# Editing a nanobody against a cyanovirin-N domain-containing protein

The target, a cyanovirin-N domain-containing protein: MHLAKTLTLFALTSGALSFKIRAFTGEDCSGDAKEVNVWDNTCRDSNVPKTKSFRVLAYGGHAQRAVFWKHSHCGDFDKDFKSWWSDGGSDEFKKDACLNLGYESNAYGSQISV

The starting nanobody, numbered sequentially: QVQLQESGGGLVQAGGSLRLSCAASERTFSIFLVGWFRQAPGREREFLAQIRWNDGRTYYAESVKDRTTISRDNAKNTVYLEMNNLNADDTGIYFCAAILGFSPGDNEFEVYWGQGTQVTVSS

Every structure and outcome here comes from a prediction model, and none is measured.

Mutant 1. The binder receives glutamate in place of Ile99, tyrosine in place of Phe102, and aspartate in place of Asn107 and Phe109. The originals touch target residues including Phe77, Phe81 and Ser83. Binding is predicted to diminish greatly. No reliable pose emerges, perhaps because charges replace hydrophobic packing.

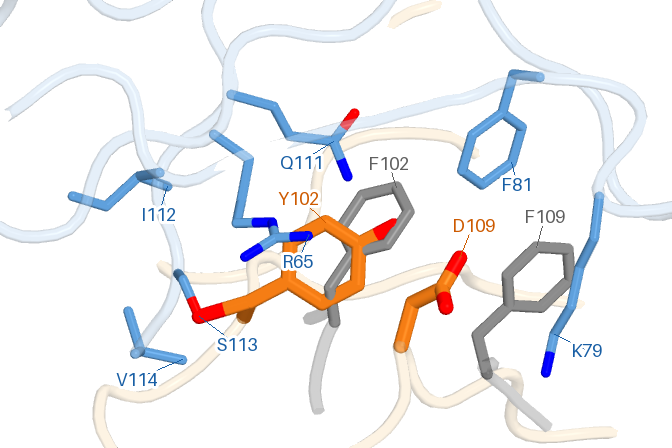
Tyr102 and Asp109 near target Arg65 and Phe81, with old side chains gray, new ones orange and target residues blue. Each close-up shows one of several predicted models, with close polar atoms joined by dashes; the text goes by what most predictions agree on, which may be fewer bonds.

Mutant 2. Glycine goes in place of Arg52, aspartate in place of Tyr59, threonine in place of Gly105 and methionine in place of Glu108. These positions meet target Cys74, His73, Arg65 (faintly) and Lys79, respectively. The set is predicted to be strongly deleterious. Placement becomes uncertain, possibly through lost packing and a lost salt bridge.

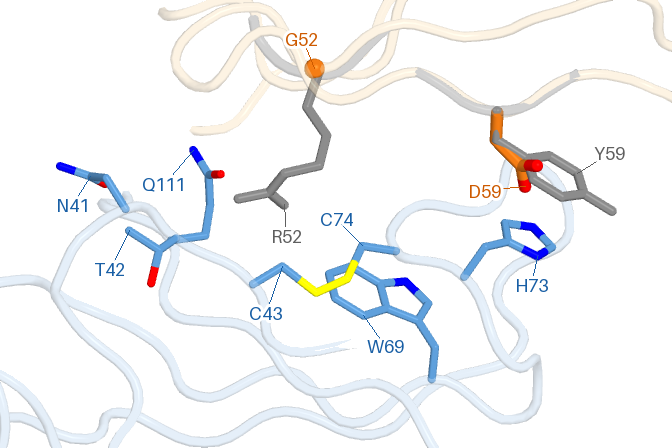
Gly52 and Asp59, overlaid on the earlier pose, near target His73 and Cys74.

Mutant 3. The CDR3 loop takes glutamate in place of Ile99, lysine in place of Gly101 and arginine in place of Pro104. Isoleucine touches target Phe77, proline target Trp85, and glycine nothing consistently. This is predicted to boost binding and becomes the best design so far. Both contacts persist, while Lys101 reaches target Gln111 and Arg104 forms a salt bridge with target Asp87. The longer side chains may help, though no edit is isolated.

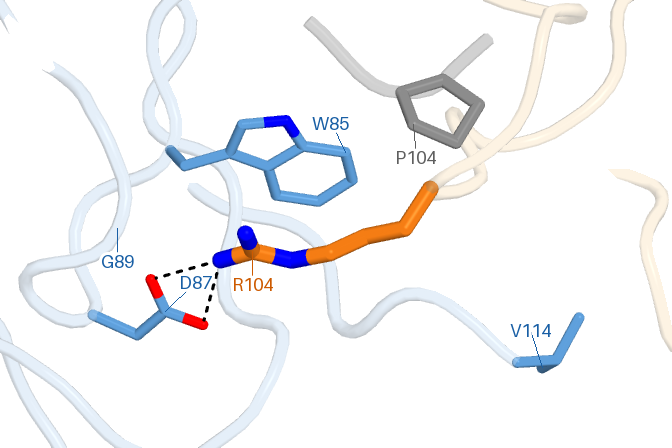
Arginine in place of Pro104, near target Trp85 and Asp87.

Mutant 4. Phenylalanine goes in place of Gly35, isoleucine in place of Phe102 and lysine in place of Phe109. Glycine grazes target Phe77, and both old rings contact target Phe81. Predicted binding diminishes sharply. There is no dependable pose, plausibly because aromatic packing is removed.

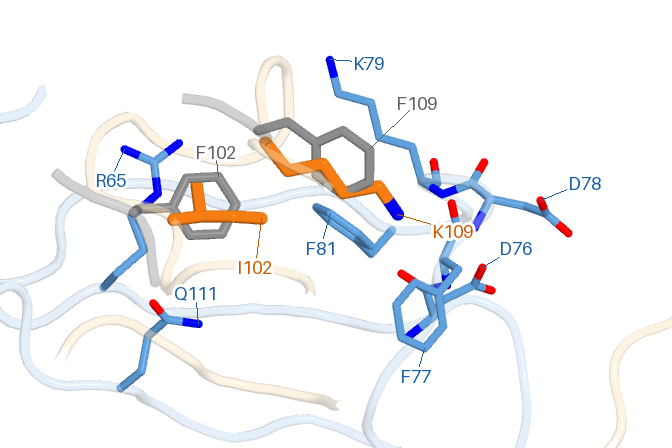
Ile102 and Lys109, overlaid on the earlier pose, near target Phe77 and Phe81.

Mutant 5. The edits are arginine in place of Val34, glutamate in place of Gln50, tyrosine in place of Glu99 and glycine in place of Arg104. The first three sites border target Gly75 or Phe77; the last meets target Trp85 and Asp87. Together they are predicted to be highly deleterious. The pose is unresolved, leaving the cause unclear.

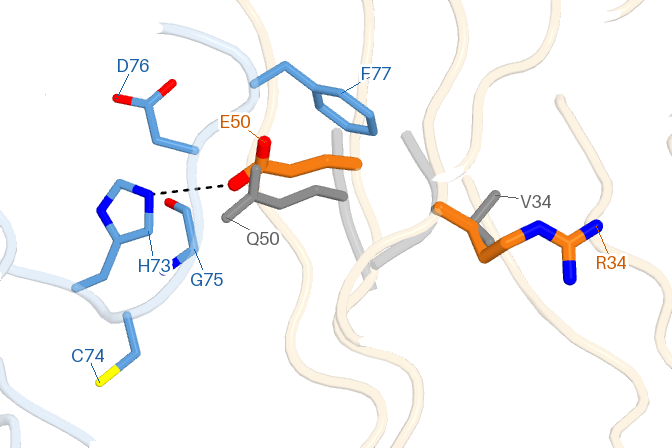
Glu50 and Arg34 near target Gly75 and Phe77.

Mutant 6. This has arginine in place of Lys101, tyrosine in place of Gly105, aspartate in place of Asn107 and alanine in place of Phe109. Lysine touches target Gln111, and phenylalanine target Phe77, Lys79 and Phe81; the others lack steady partners. The combination is predicted to diminish binding. Arg101 reaches target Ile112 and Val114, and Asp107 pairs with target Arg65, but losing the ring probably outweighs these gains.

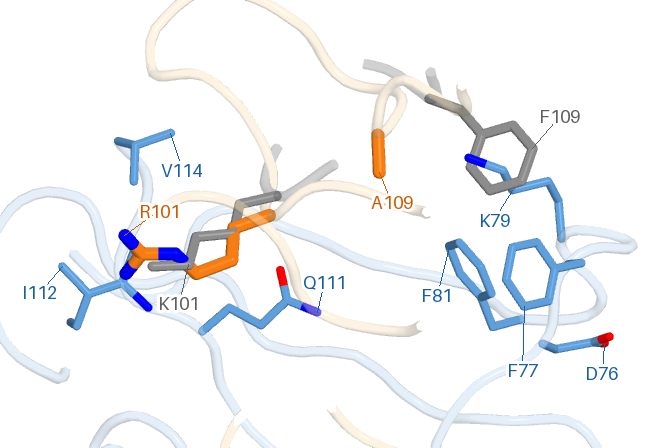
Arg101 and Ala109 near target Lys79, Phe81 and Val114.

Mutant 7. The binder takes glycine in place of Ser103, methionine in place of Phe109 and phenylalanine in place of Val111. Serine skims target Trp85, while the others contact target Phe77. The predicted effect is severely deleterious. Binder Phe111 takes over the old ring's partners, yet binder Phe102 loses its backbone hydrogen bonds, suggesting a disturbed loop.

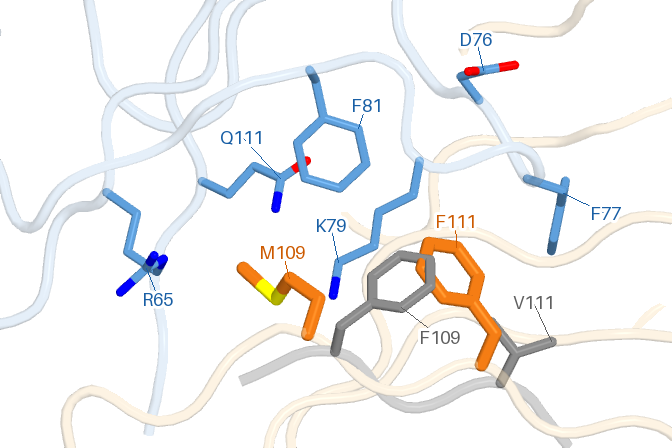
Met109 and Phe111 near target Phe77, Lys79 and Phe81.

Mutant 8. Threonine goes in place of Phe29 and Phe102, proline in place of Asp55, and tryptophan in place of Phe109. Positions 29 and 55 are peripheral, whereas 102 and 109 share target Phe81. This is predicted to diminish binding greatly. The binder shifts, and Trp109 reaches target Arg65 and Ser83, apparently without compensating for Thr102, which holds no stable contact.

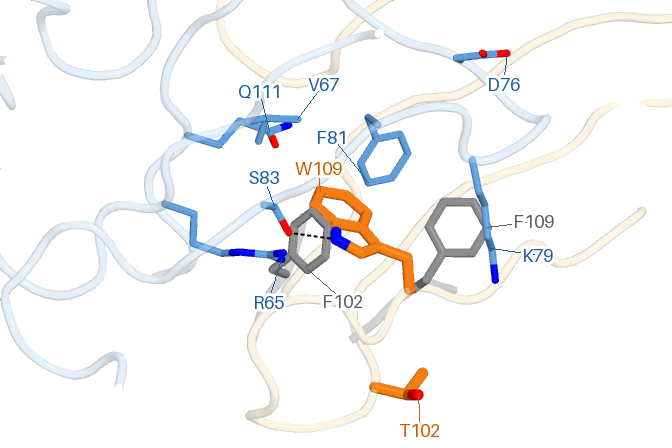
Trp109 and Thr102 near target Arg65, Phe81 and Ser83.

Mutant 9. Here isoleucine stands in place of Phe32, glutamate in place of Val34 and proline in place of Arg57. The originals meet target Trp69, Phe77 (lightly) and Asp45. These edits are predicted to be very deleterious. Ile32 touches target Gln111 and Pro57 target Cys43, probably poor substitutes for ring packing and a salt bridge.

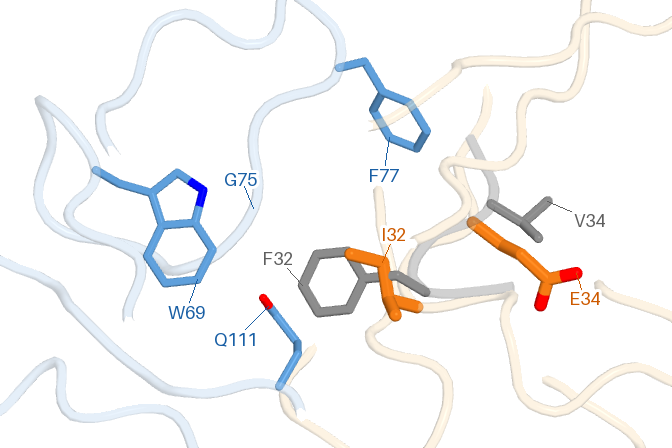
Ile32 and Glu34 near target Trp69 and Phe77.

Mutant 10. Aspartate goes in place of Tyr59 and Ala98, threonine in place of Ser103, and leucine in place of binder Val111. Tyrosine rests against target His73 and valine against target Phe77; the others make glancing contact. Modelled binding diminishes steeply. No trustworthy pose remains to explain why.

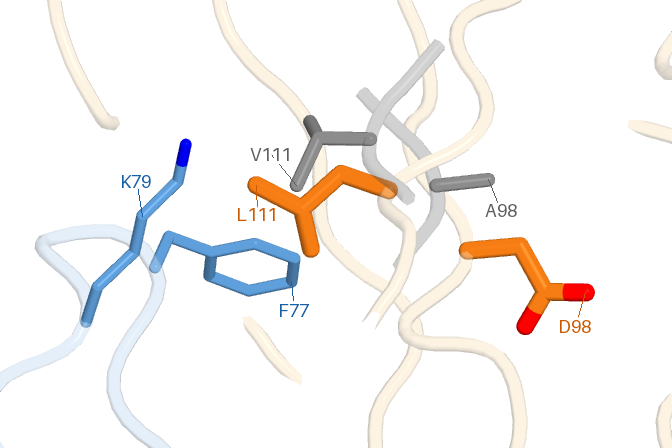
Leu111 and Asp98 near target Phe77 and Lys79.

Mutant 11. This carries lysine in place of Phe32, glutamate in place of Val34, glycine in place of Asn54 and phenylalanine in place of Tyr59. The old rings contact target Trp69 and His73; the rest only brush the target. It is predicted to be strongly deleterious. Phe59 keeps its partner, but Lys32 does not, and the pose moves, separating binder Phe102 from target Arg65 and Phe81. As in mutant 9, altering positions 32 and 34 may unsettle CDR3.

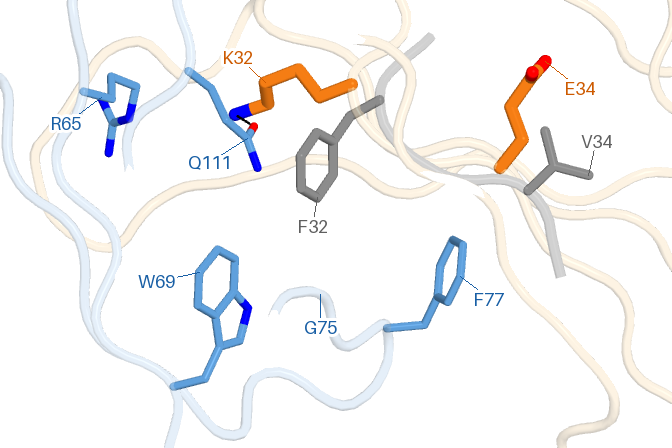
Lys32 and Glu34 near target Trp69, Phe77 and Gln111.

Mutant 12. Asparagine goes in place of Gly35, phenylalanine in place of Asp55, and tyrosine in place of Phe102 and Ser103. Only Phe102 has substantial contacts, including target Arg65 and Phe81. Binding is predicted to diminish drastically. The binder cannot be placed reliably, perhaps owing to added bulk.

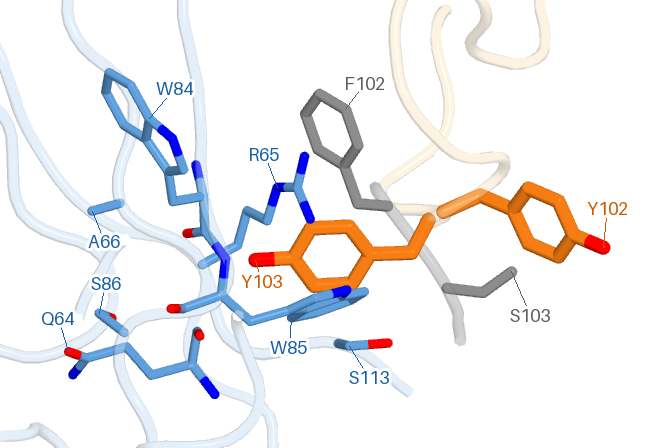
Tyr102 and Tyr103, overlaid on the earlier pose, near target Arg65 and Trp85.

Mutant 13. The edits are lysine in place of Asn54, isoleucine in place of Glu99 and leucine in place of Phe109. Asparagine grazes target Asn41; the others touch target Phe77. The result is predicted to be deleterious. Ile99 retains that contact, but Leu109 packs only against target Phe81, suggesting leucine cannot span both target rings.

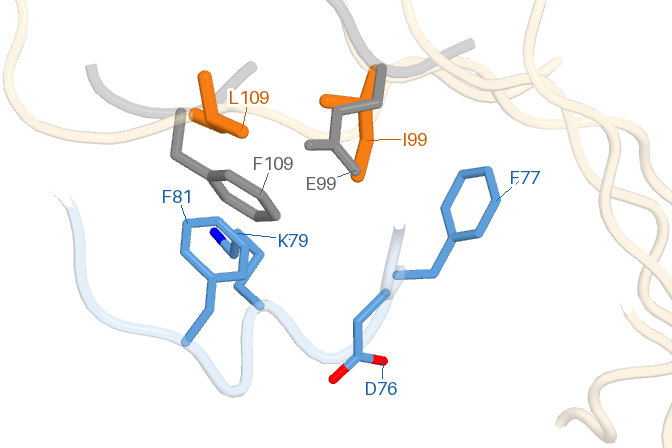
Leu109 and Ile99 near target Phe77 and Phe81.

Mutant 14. Leucine goes in place of Gln50 and Ser103, and histidine in place of Asn54 and Tyr59. Glutamine hydrogen-bonds to the target Gly75 backbone and tyrosine meets target His73; the others are marginal. Predicted binding diminishes greatly. The pose is uncertain, though leucine's inability to make that bond may contribute.

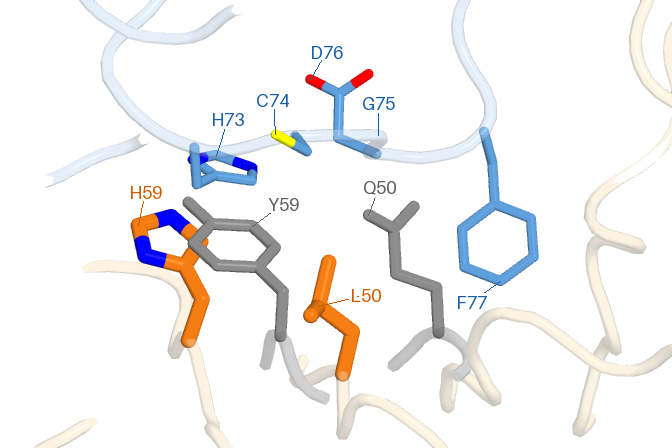
Leu50 and His59 near target His73 and Gly75.

Mutant 15. This puts tryptophan in place of Tyr59 and Phe102, aspartate in place of Ala98, and tyrosine in place of Arg104. Their target partners include His73, Phe81 and Asp87. The set is predicted to be highly deleterious. The new rings pack broadly, but the salt bridge to target Asp87 and binder Gln50's hydrogen bond disappear. Extra packing seemingly cannot replace these polar contacts.

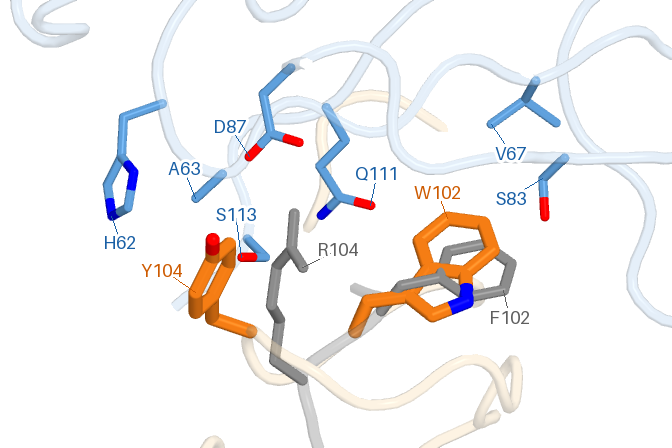
Trp102 and Tyr104 near target His62, Val67 and Asp87.

Mutant 16. Valine goes in place of Glu99, tyrosine in place of Gly105, threonine in place of Asp106 and aspartate in place of Asn107. Only glutamate has a steady partner, target Phe77. These edits are predicted to be beneficial and join the best design so far. Val99, along with binder Phe47 and Gln50, packs against that ring, and Asp107 forms a salt bridge with target Arg65. Both a nonpolar neighbour for the ring and the charge pairing plausibly contribute.

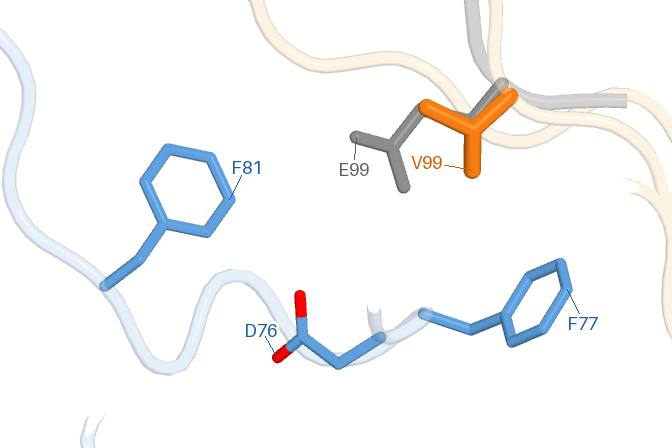
Valine in place of Glu99, near target Phe77.

Mutant 17. The binder takes methionine in place of Leu100, serine in place of Phe102, threonine in place of Ser103 and leucine in place of Phe109. Only the phenylalanines engage firmly, sharing target Phe81. This is predicted to diminish binding sharply. Ser102 has no lasting contact and Leu109 misses target Phe77, again suggesting these sites need rings.

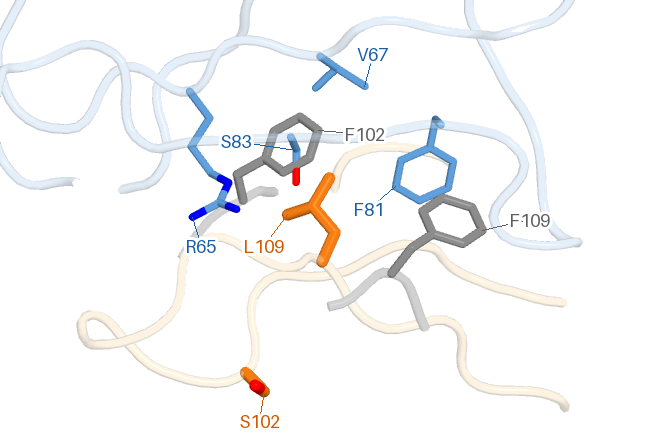
Leu109 and Ser102 near target Arg65 and Phe81, with the old binder overlaid on the new pose.

Mutant 18. Tryptophan goes in place of Arg52, and asparagine in place of Tyr59 and Asp107. The originals meet target Cys43, His73 and Arg65. The predicted effect is strongly deleterious. Trp52 adds contacts with target Trp69 and Cys74, but losing the salt bridge at 107 and binder Gln50's bond to target Gly75 may cost more.

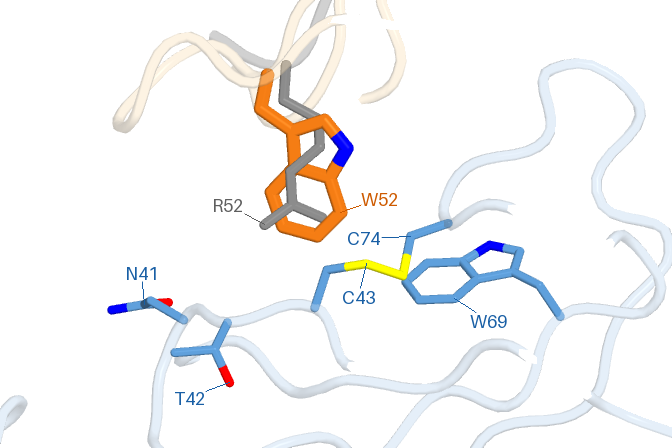
Tryptophan in place of Arg52, near target Cys43, Trp69 and Cys74.

The overall best is mutant 16, which inherits Lys101 and Arg104 from mutant 3 and is predicted to bind far better than the start: QVQLQESGGGLVQAGGSLRLSCAASERTFSIFLVGWFRQAPGREREFLAQIRWNDGRTYYAESVKDRTTISRDNAKNTVYLEMNNLNADDTGIYFCAAVLKFSRYTDEFEVYWGQGTQVTVSS

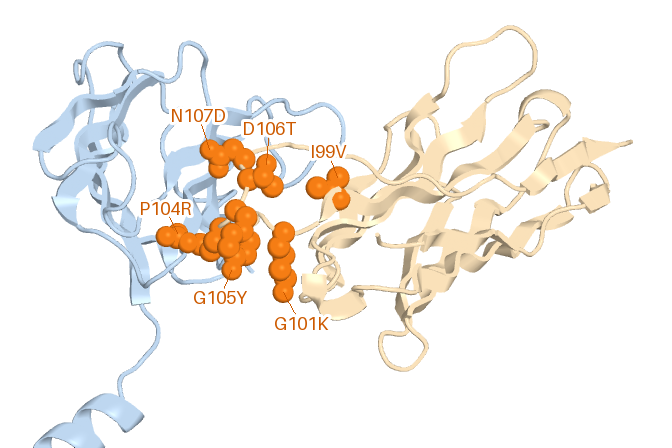
The final complex, with the target pale blue, the binder pale orange and side chains differing from the start as orange spheres.

The predictions favor a binder that surrounds target Phe77 with nonpolar side chains, here Leu33, Phe37, Phe47, Ala97, Val99, Phe109 and Val111. They also favor phenylalanine at binder positions 102 and 109, against target Phe81, and at 32, against target Trp69. Every mutant replacing one of these three fares worse, though always alongside other edits.

Around this core, the favored design sets Gln50 against the backbone of target Cys74 and Gly75, and Tyr59 against target His73. It pairs binder Arg57 with target Asp45 and binder Asp107 with target Arg65, while binder Lys101 and Arg104 engage the target's C-terminal end. The predictions argue against shrinking or charging the central rings, and against trading hydrogen bonds and salt bridges for bulk.